Scientist: The target is an acylphosphatase from unclassified Spirochaetota, with this sequence: MARRLILHGRVQGVCCRQYCSTYARNMGLSGAATNLYDGTVEVLLDTDDGIAIERYISALESNPRRVQFYGMIESIDSVDYTGAVRGDYRF

The starting minibinder is: QRSFAENRRIARRELVAVLEEHLRAGEPERALASAYRVVARHGISPRGSANQLIDDALDEFLARQ

A model of the two together, with the target as the first chain:
Amino acid sequence: MARRLILHGRVQGVCCRQYCSTYARNMGLSGAATNLYDGTVEVLLDTDDGIAIERYISALESNPRRVQFYGMIESIDSVDYTGAVRGDYRF
Amino acid sequence: QRSFAENRRIARRELVAVLEEHLRAGEPERALASAYRVVARHGISPRGSANQLIDDALDEFLARQ
């Protein structure tokens, strides 16, 4: 069981995938980030640990480590995901 | 006419150069504006393809740091 996050905002062309990867690696989470057609970023996390997922979402929103990111995440949708964990930016 | 693949390769090289110039000067909004001008000059569309190429170039620039 994995988690699918959809990031809304100014999230493409602003190094958002690398930003997502940096926090995931800091927290020992595997997954992938993909720029979608509609201008959002999809993050698939290969975990079902709800506490880890919520900490990851909080970190993306608050950027406590001041990781380089030239955009702004305005909202994050979260749903369970049961497919293969893949994407164009793997971590 | 250049192929799509050749245009993307040349555009990516130019993107890294303009991003490096403006990001090192602490001018991220100029960097992004210049990046969009580069992709437009090379005919990169739709907007999703342009954003992907800019993200790839940002990733490359940041990896060099």

Colleague: All structures and binding outcomes here come from computation, and none from measurement.

Scientist: The first candidate is E29A. The binder's Glu29, in helix 2, forms a salt bridge with target Arg10. What happens?

Colleague: Predicted affinity is much lower, and the binder cannot be placed reliably. Alanine has no charge to offer Arg10, which probably explains it. The starting design remains the reference.

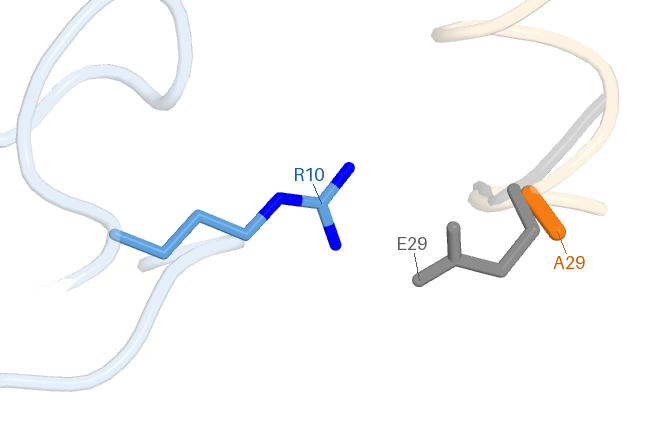
E29A overlaid on the reference pose near target Arg10, with old side chains gray, new ones orange and target residues blue. Each close-up shows one of several predicted models, with close polar atoms joined by dashes; the text counts only contacts that most of the models share.

Scientist: And Y36R/Q52N/L62H? Tyr36 grazes target Gln12. In helix 3, Gln52 hydrogen-bonds to target Asn35, and Leu62 rests against target Cys15 and Gln18.

Colleague: Predicted affinity is higher, so this becomes the reference. Arg36 has no lasting contact, Asn52 keeps the hydrogen bond, and His62 meets target Gln68 and Tyr70, hydrogen-bonding to the latter. A polar ring may suit that spot, though any of the substitutions could contribute.

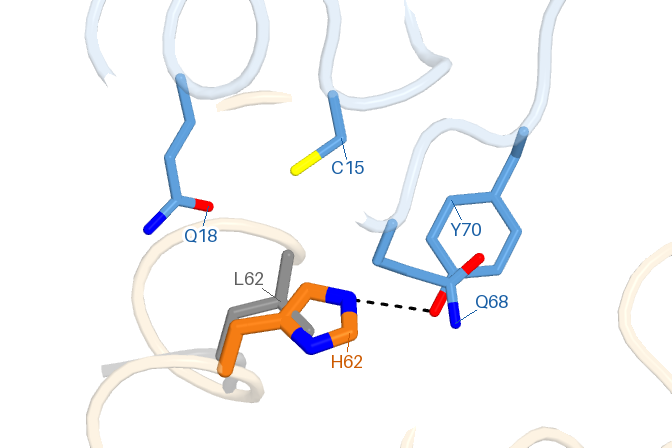
L62H with target Cys15, Gln18, Gln68 and Tyr70.

Scientist: What about L23F/I54S? Leu23, in helix 1, lies against target Tyr70, and Ile54 covers target Gly13.

Colleague: This gives much lower predicted affinity and no dependable binding mode. Phenylalanine may crowd Tyr70, or serine may be too small and polar to cover the glycine.

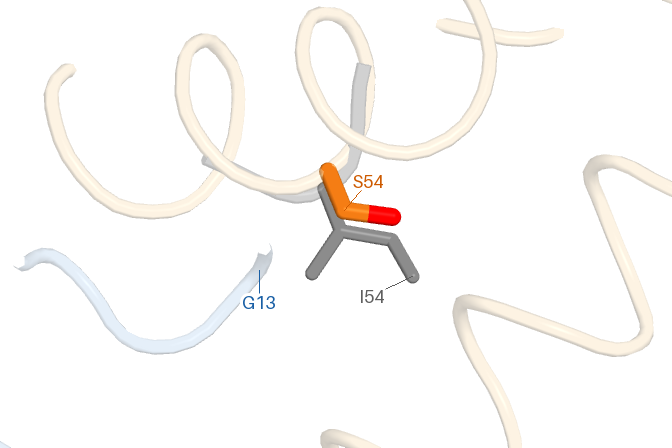
I54S beside target Gly13.

Scientist: Next is N52K/I54A/L58I. Asn52 bonds to target Asn35, Ile54 covers target Gly13, and Leu58 nestles against target Val14, Cys15 and Tyr70.

Colleague: Predicted affinity is far lower, with the placement uncertain. Alanine removes hydrophobic surface, isoleucine branches closer to the backbone, and lysine adds length and charge. Any could spoil a close fit.

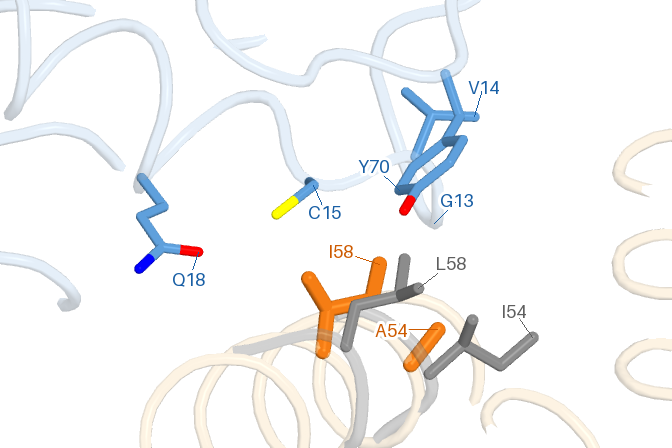
L58I/I54A overlaid on the reference pose with target Gly13, Val14, Cys15, Gln18 and Tyr70.

Scientist: How does L23S/L32F/D55N fare? Leu23 touches target Tyr70, and Leu32 brushes target Gly13, Val14 and Tyr70. Asp55 sits against target Gly13, hydrogen-bonding to the target's Gly13, Val14 and Cys15 backbone and to its Asn35.

Colleague: Its predicted affinity is much lower, and no trustworthy complex emerges. Backbone NH groups in a loop can cradle a carboxylate, which neutral asparagine imitates poorly. The leucine substitutions may also matter.

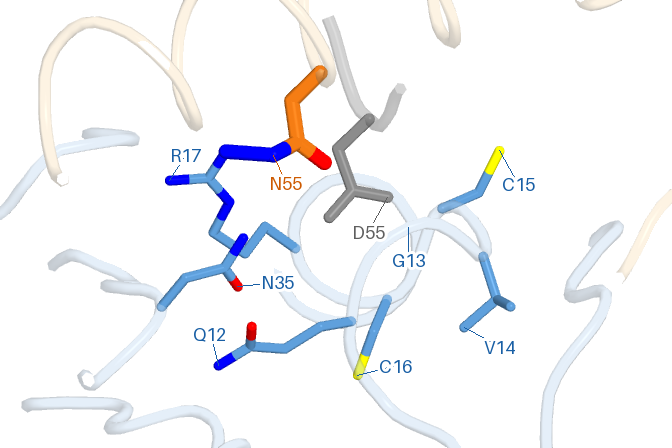
D55N with target Gln12 through Arg17 and Asn35.

Scientist: Now R13P/S49D, in helices 1 and 3. Neither old residue consistently touches the target.

Colleague: Predicted affinity is higher, and both substitutions enter the reference. Neither new residue makes a stable contact, so the contacts leave this gain unexplained.

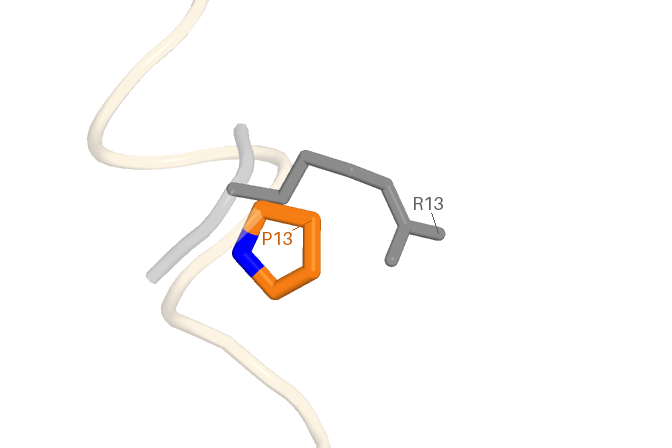
R13P, with no target residue close enough to draw.

Scientist: What of D55Q/D56Y/D59Y? Asp55 holds the target's Gly13 loop. Asp56 and Asp59 form salt bridges with target Arg17, and Asp59 also touches target Gln18.

Colleague: Predicted affinity is much lower, without a credible docked arrangement. Helix 3 gives up the charges facing both the loop and Arg17, and bulky tyrosines probably cannot compensate.

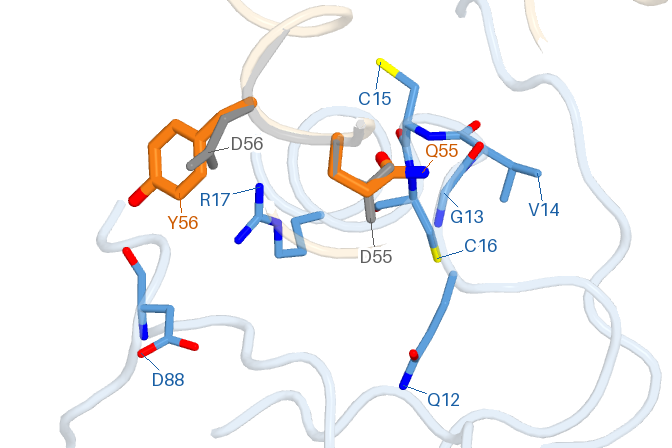
D55Q/D56Y overlaid on the reference pose with target Gln12 through Arg17 and Asp88.

Scientist: And L58F/H62Y? Leu58 contacts target Val14, Cys15 and Tyr70, while His62 meets target Gln68 and bonds to Tyr70.

Colleague: The pair has far lower predicted affinity. Phe58 keeps Cys15 and Tyr70 but loses Val14, and Tyr62 moves to target Cys15 and Gln18. Elsewhere, the binder's Leu23 leaves Tyr70, Asp59 leaves Gln18, and Asn51 loses its hydrogen bond to target Gln12. The larger rings seem to disturb the whole fit.

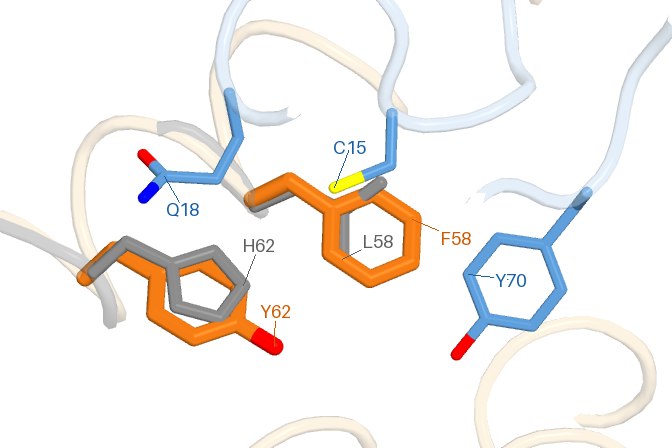
H62Y/L58F with target Cys15, Gln18 and Tyr70, the old binder overlaid on the new pose.

Scientist: Consider P28I/D55L/D59N. Pro28, in helix 2, leans on target Tyr70. Asp55 bonds to the target loop, and Asp59 engages target Arg17 and Gln18.

Colleague: Predicted affinity is much lower, and the binder's position is unresolved. Leucine's side chain cannot accept the loop's hydrogen bonds, nor can asparagine form a salt bridge. Both are plausible causes, as is losing the proline.

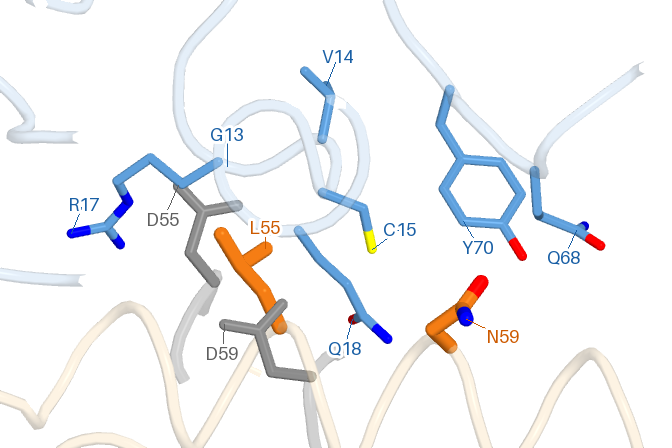
D55L/D59N with target Gly13, Val14, Cys15, Arg17, Gln18, Gln68 and Tyr70.

Scientist: What happens with N51Q/L58R? Asn51 bonds to target Gln12 and touches Gly13, while Leu58 fills the patch at target Val14, Cys15 and Tyr70.

Colleague: Far lower affinity is predicted. The binder sits differently, and neither new residue keeps a regular contact. Burying arginine's charge in that largely hydrophobic patch is probably costly, and glutamine may overreach.

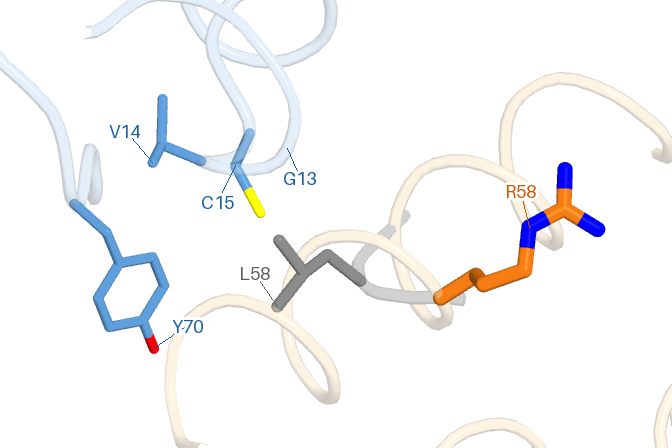
L58R with target Gly13, Val14, Cys15 and Tyr70.

Scientist: And P28Q/R47I? Pro28 rests on target Tyr70, and Arg47, in helix 3, skims target Tyr37.

Colleague: Predicted affinity is lower. Gln28 still touches Tyr70, Ile47 loses Tyr37, and the binder's Asp49 gains a hydrogen bond to it. The binder's Arg36 also approaches target Arg10, so repulsion between like charges may contribute.

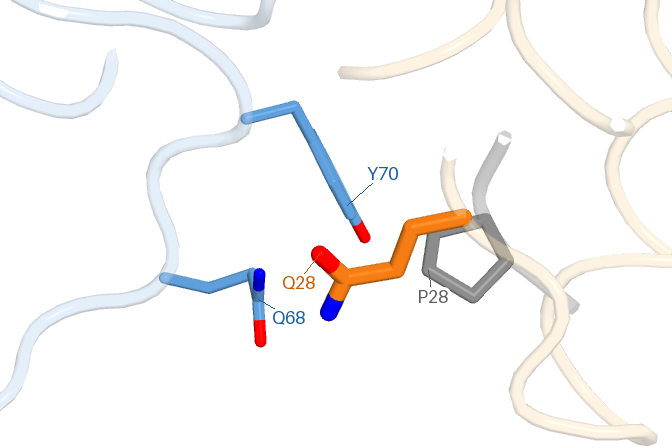
P28Q with target Gln68 and Tyr70.

Scientist: What about L19F? Leu19, in helix 1, has no persistent target contact.

Colleague: Predicted affinity is essentially unchanged, and the reference stays. Phe19 makes no lasting contact either, so its ring apparently adds nothing to the interface.

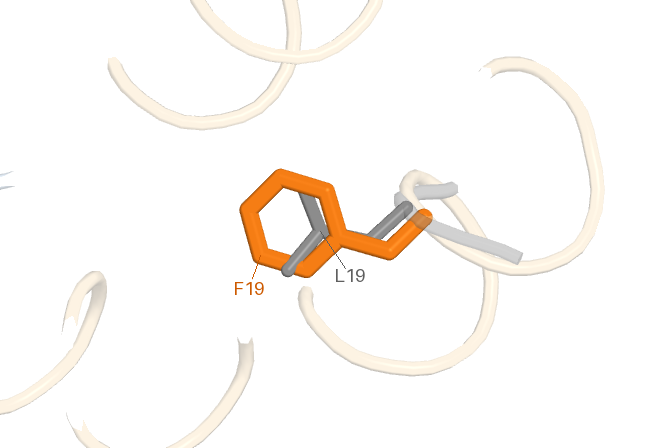
L19F, with no target residue near enough to draw.

Scientist: Next, L32T/D56R. Leu32 lightly touches target Gly13, Val14 and Tyr70, and Asp56 pairs with target Arg17.

Colleague: This candidate's predicted affinity is much lower. Thr32 only grazes Gly13, and Arg56 only grazes Arg17. The binder's His62 picks up target Gln18 as Asp59 loses it. Turning a salt bridge into facing positive charges is the likely problem, though threonine may share responsibility.

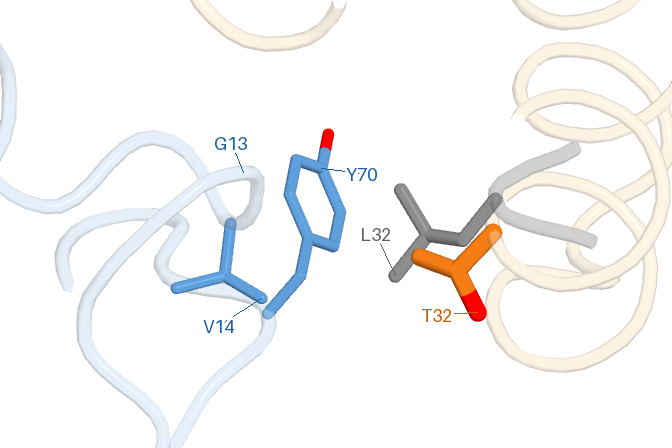
L32T with target Gly13, Val14 and Tyr70.

Scientist: And G48L? Gly48, in helix 3, makes no sustained contact with the target.

Colleague: Predicted affinity is higher, making this the new reference. Leu48 lies against target Asn35, Leu36 and Tyr37. Glycine has no side chain to reach them, so leucine probably helps by burying extra surface, and it also favors a helix.

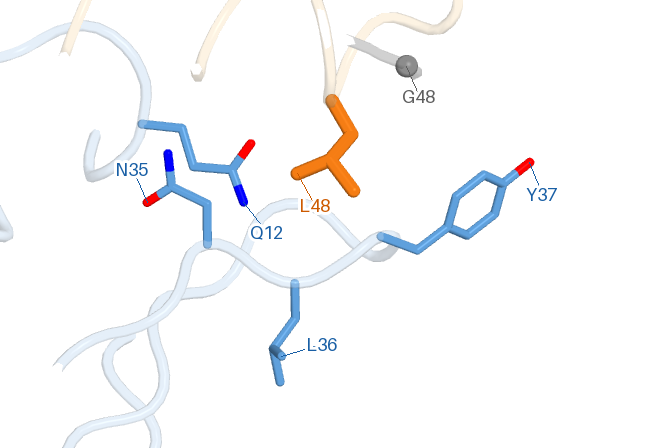
G48L with target Gln12, Asn35, Leu36 and Tyr37.

Scientist: How about D55P/D59N? Asp55 bonds to the target loop and Asn35. Asp59 pairs with target Arg17 and now touches target Gln18 and Tyr89.

Colleague: Predicted affinity is far lower, with no reliable placement. Both charges disappear, and proline probably distorts helix 3 just where it meets the loop.

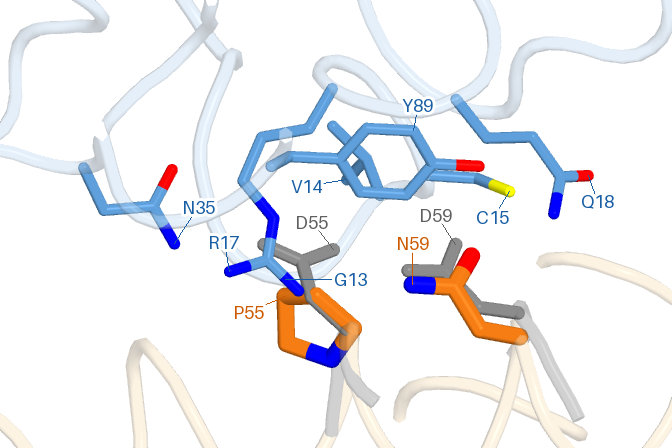
D55P/D59N overlaid on the reference pose with target Gly13, Val14, Cys15, Arg17, Gln18, Asn35 and Tyr89.

Scientist: Then L23R/D55S/D59T? Those binder positions meet the target's Tyr70, Gly13 loop and Arg17, respectively.

Colleague: The result is much lower predicted affinity and an uncertain complex. Short, neutral hydroxyl side chains likely cannot replace the carboxylates, and arginine may suit Tyr70 less well than leucine does.

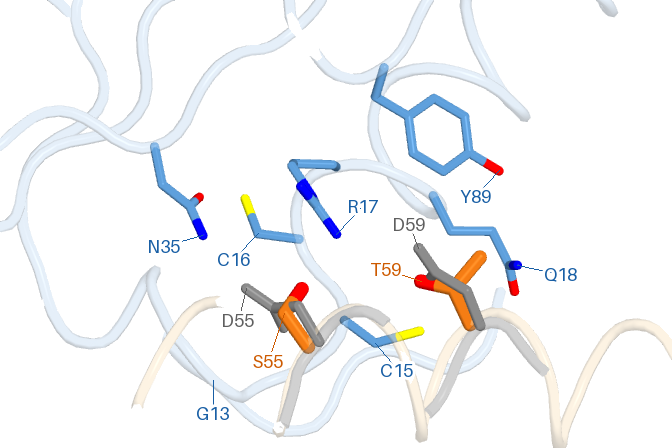
D55S/D59T overlaid on the reference pose with target Gly13, Cys15 through Gln18, Asn35 and Tyr89.

Scientist: What does L32V/D59E do? Leu32 brushes target Gly13, Val14 and Tyr70, and Asp59 engages target Arg17, Gln18 and Tyr89.

Colleague: Predicted affinity is about the same, so neither substitution is kept. Val32 settles against Tyr70, and Glu59 preserves the salt bridge and both other contacts. Charge seems to matter more than length at position 59.

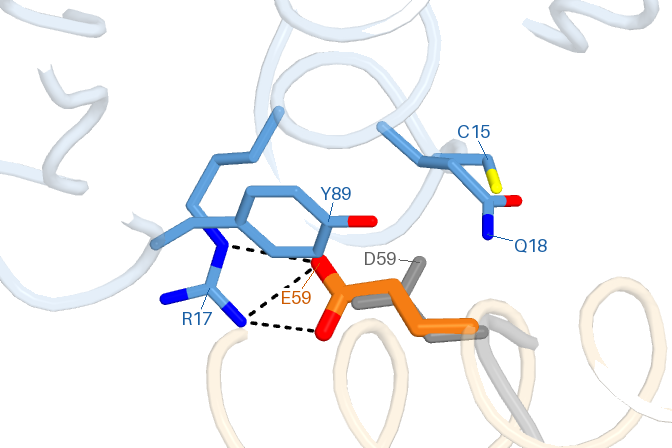
D59E with target Cys15, Arg17, Gln18 and Tyr89.

Scientist: And N52L/D59V/H62K? Asn52 bonds to target Asn35, Asp59 pairs with target Arg17, and His62 bonds to target Tyr70.

Colleague: Here predicted affinity is much lower, and no convincing binding mode appears. Leucine and valine cannot make those polar interactions, and lysine lacks histidine's ring, so the losses may add up.

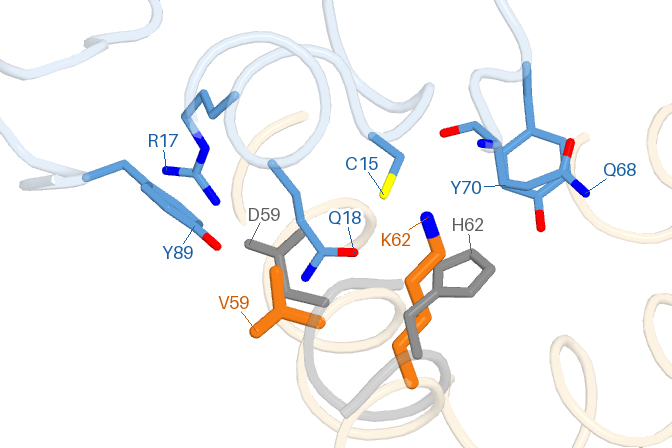
D59V/H62K overlaid on the reference pose with target Cys15, Arg17, Gln18, Gln68, Tyr70 and Tyr89.

Scientist: What about N51E/D56Q/D59Q? Asn51 bonds to target Gln12, and both aspartates pair with target Arg17.

Colleague: Predicted affinity is lower. Glu51 still touches Gln12 but bonds to the target's Gly13 backbone. Gln56 loses contact, and Gln59 keeps only target Tyr89. The binder's Asp55 now pairs with Arg17, and its Arg36 bonds to the Gln12 backbone, perhaps partly offsetting the lost salt bridges.

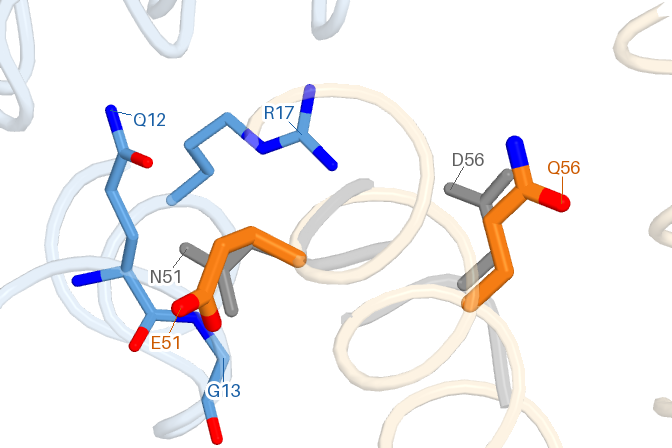
N51E/D56Q with target Gln12, Gly13 and Arg17.

Scientist: Which design comes out best overall?

Colleague: The reference carrying R13P/Y36R/G48L/S49D/Q52N/L62H. Its predicted affinity is much higher than the starting design's, and its interface is modelled with confidence. Its sequence is: QRSFAENRRIARPELVAVLEEHLRAGEPERALASARRVVARHGISPRLDANNLIDDALDEFHARQ

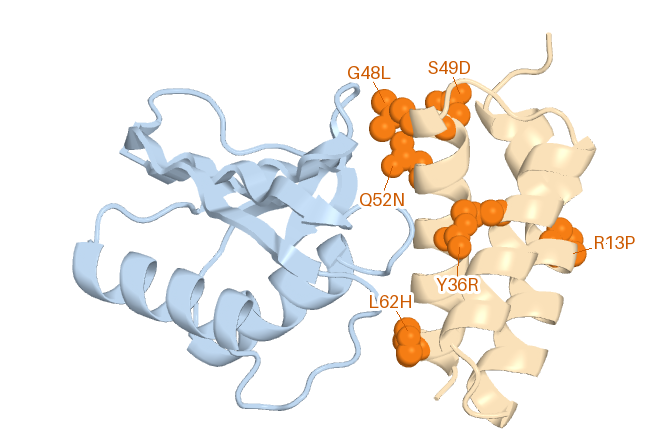
The final complex, with the target pale blue, the binder pale orange and side chains that differ from the start as orange spheres.

Scientist: So what does this target want from a binder?

Colleague: The predictions favor a helix that presents Asp55 to the target's Gly13–Cys15 backbone and acidic residues at 56 and 59 to its Arg17, with glutamate tolerated at 59. Binder Asn51, Asn52 and His62 supply hydrogen bonds to target Gln12, Asn35 and Tyr70.

They also favor well-fitted hydrophobic side chains: Ile54 over target Gly13, Leu58 against target Val14 and Cys15, Leu23 and Pro28 against target Tyr70, and Leu48 along target Asn35 to Tyr37. Glu29 is worth keeping given the alanine result, although its salt bridge is not among the final design's contacts.

They disfavor replacing Asp55, removing or reversing the charges facing Arg17, shrinking Ile54, and putting bulk or charge at 58. Those warnings all come from combined substitutions, so each position's share remains an inference.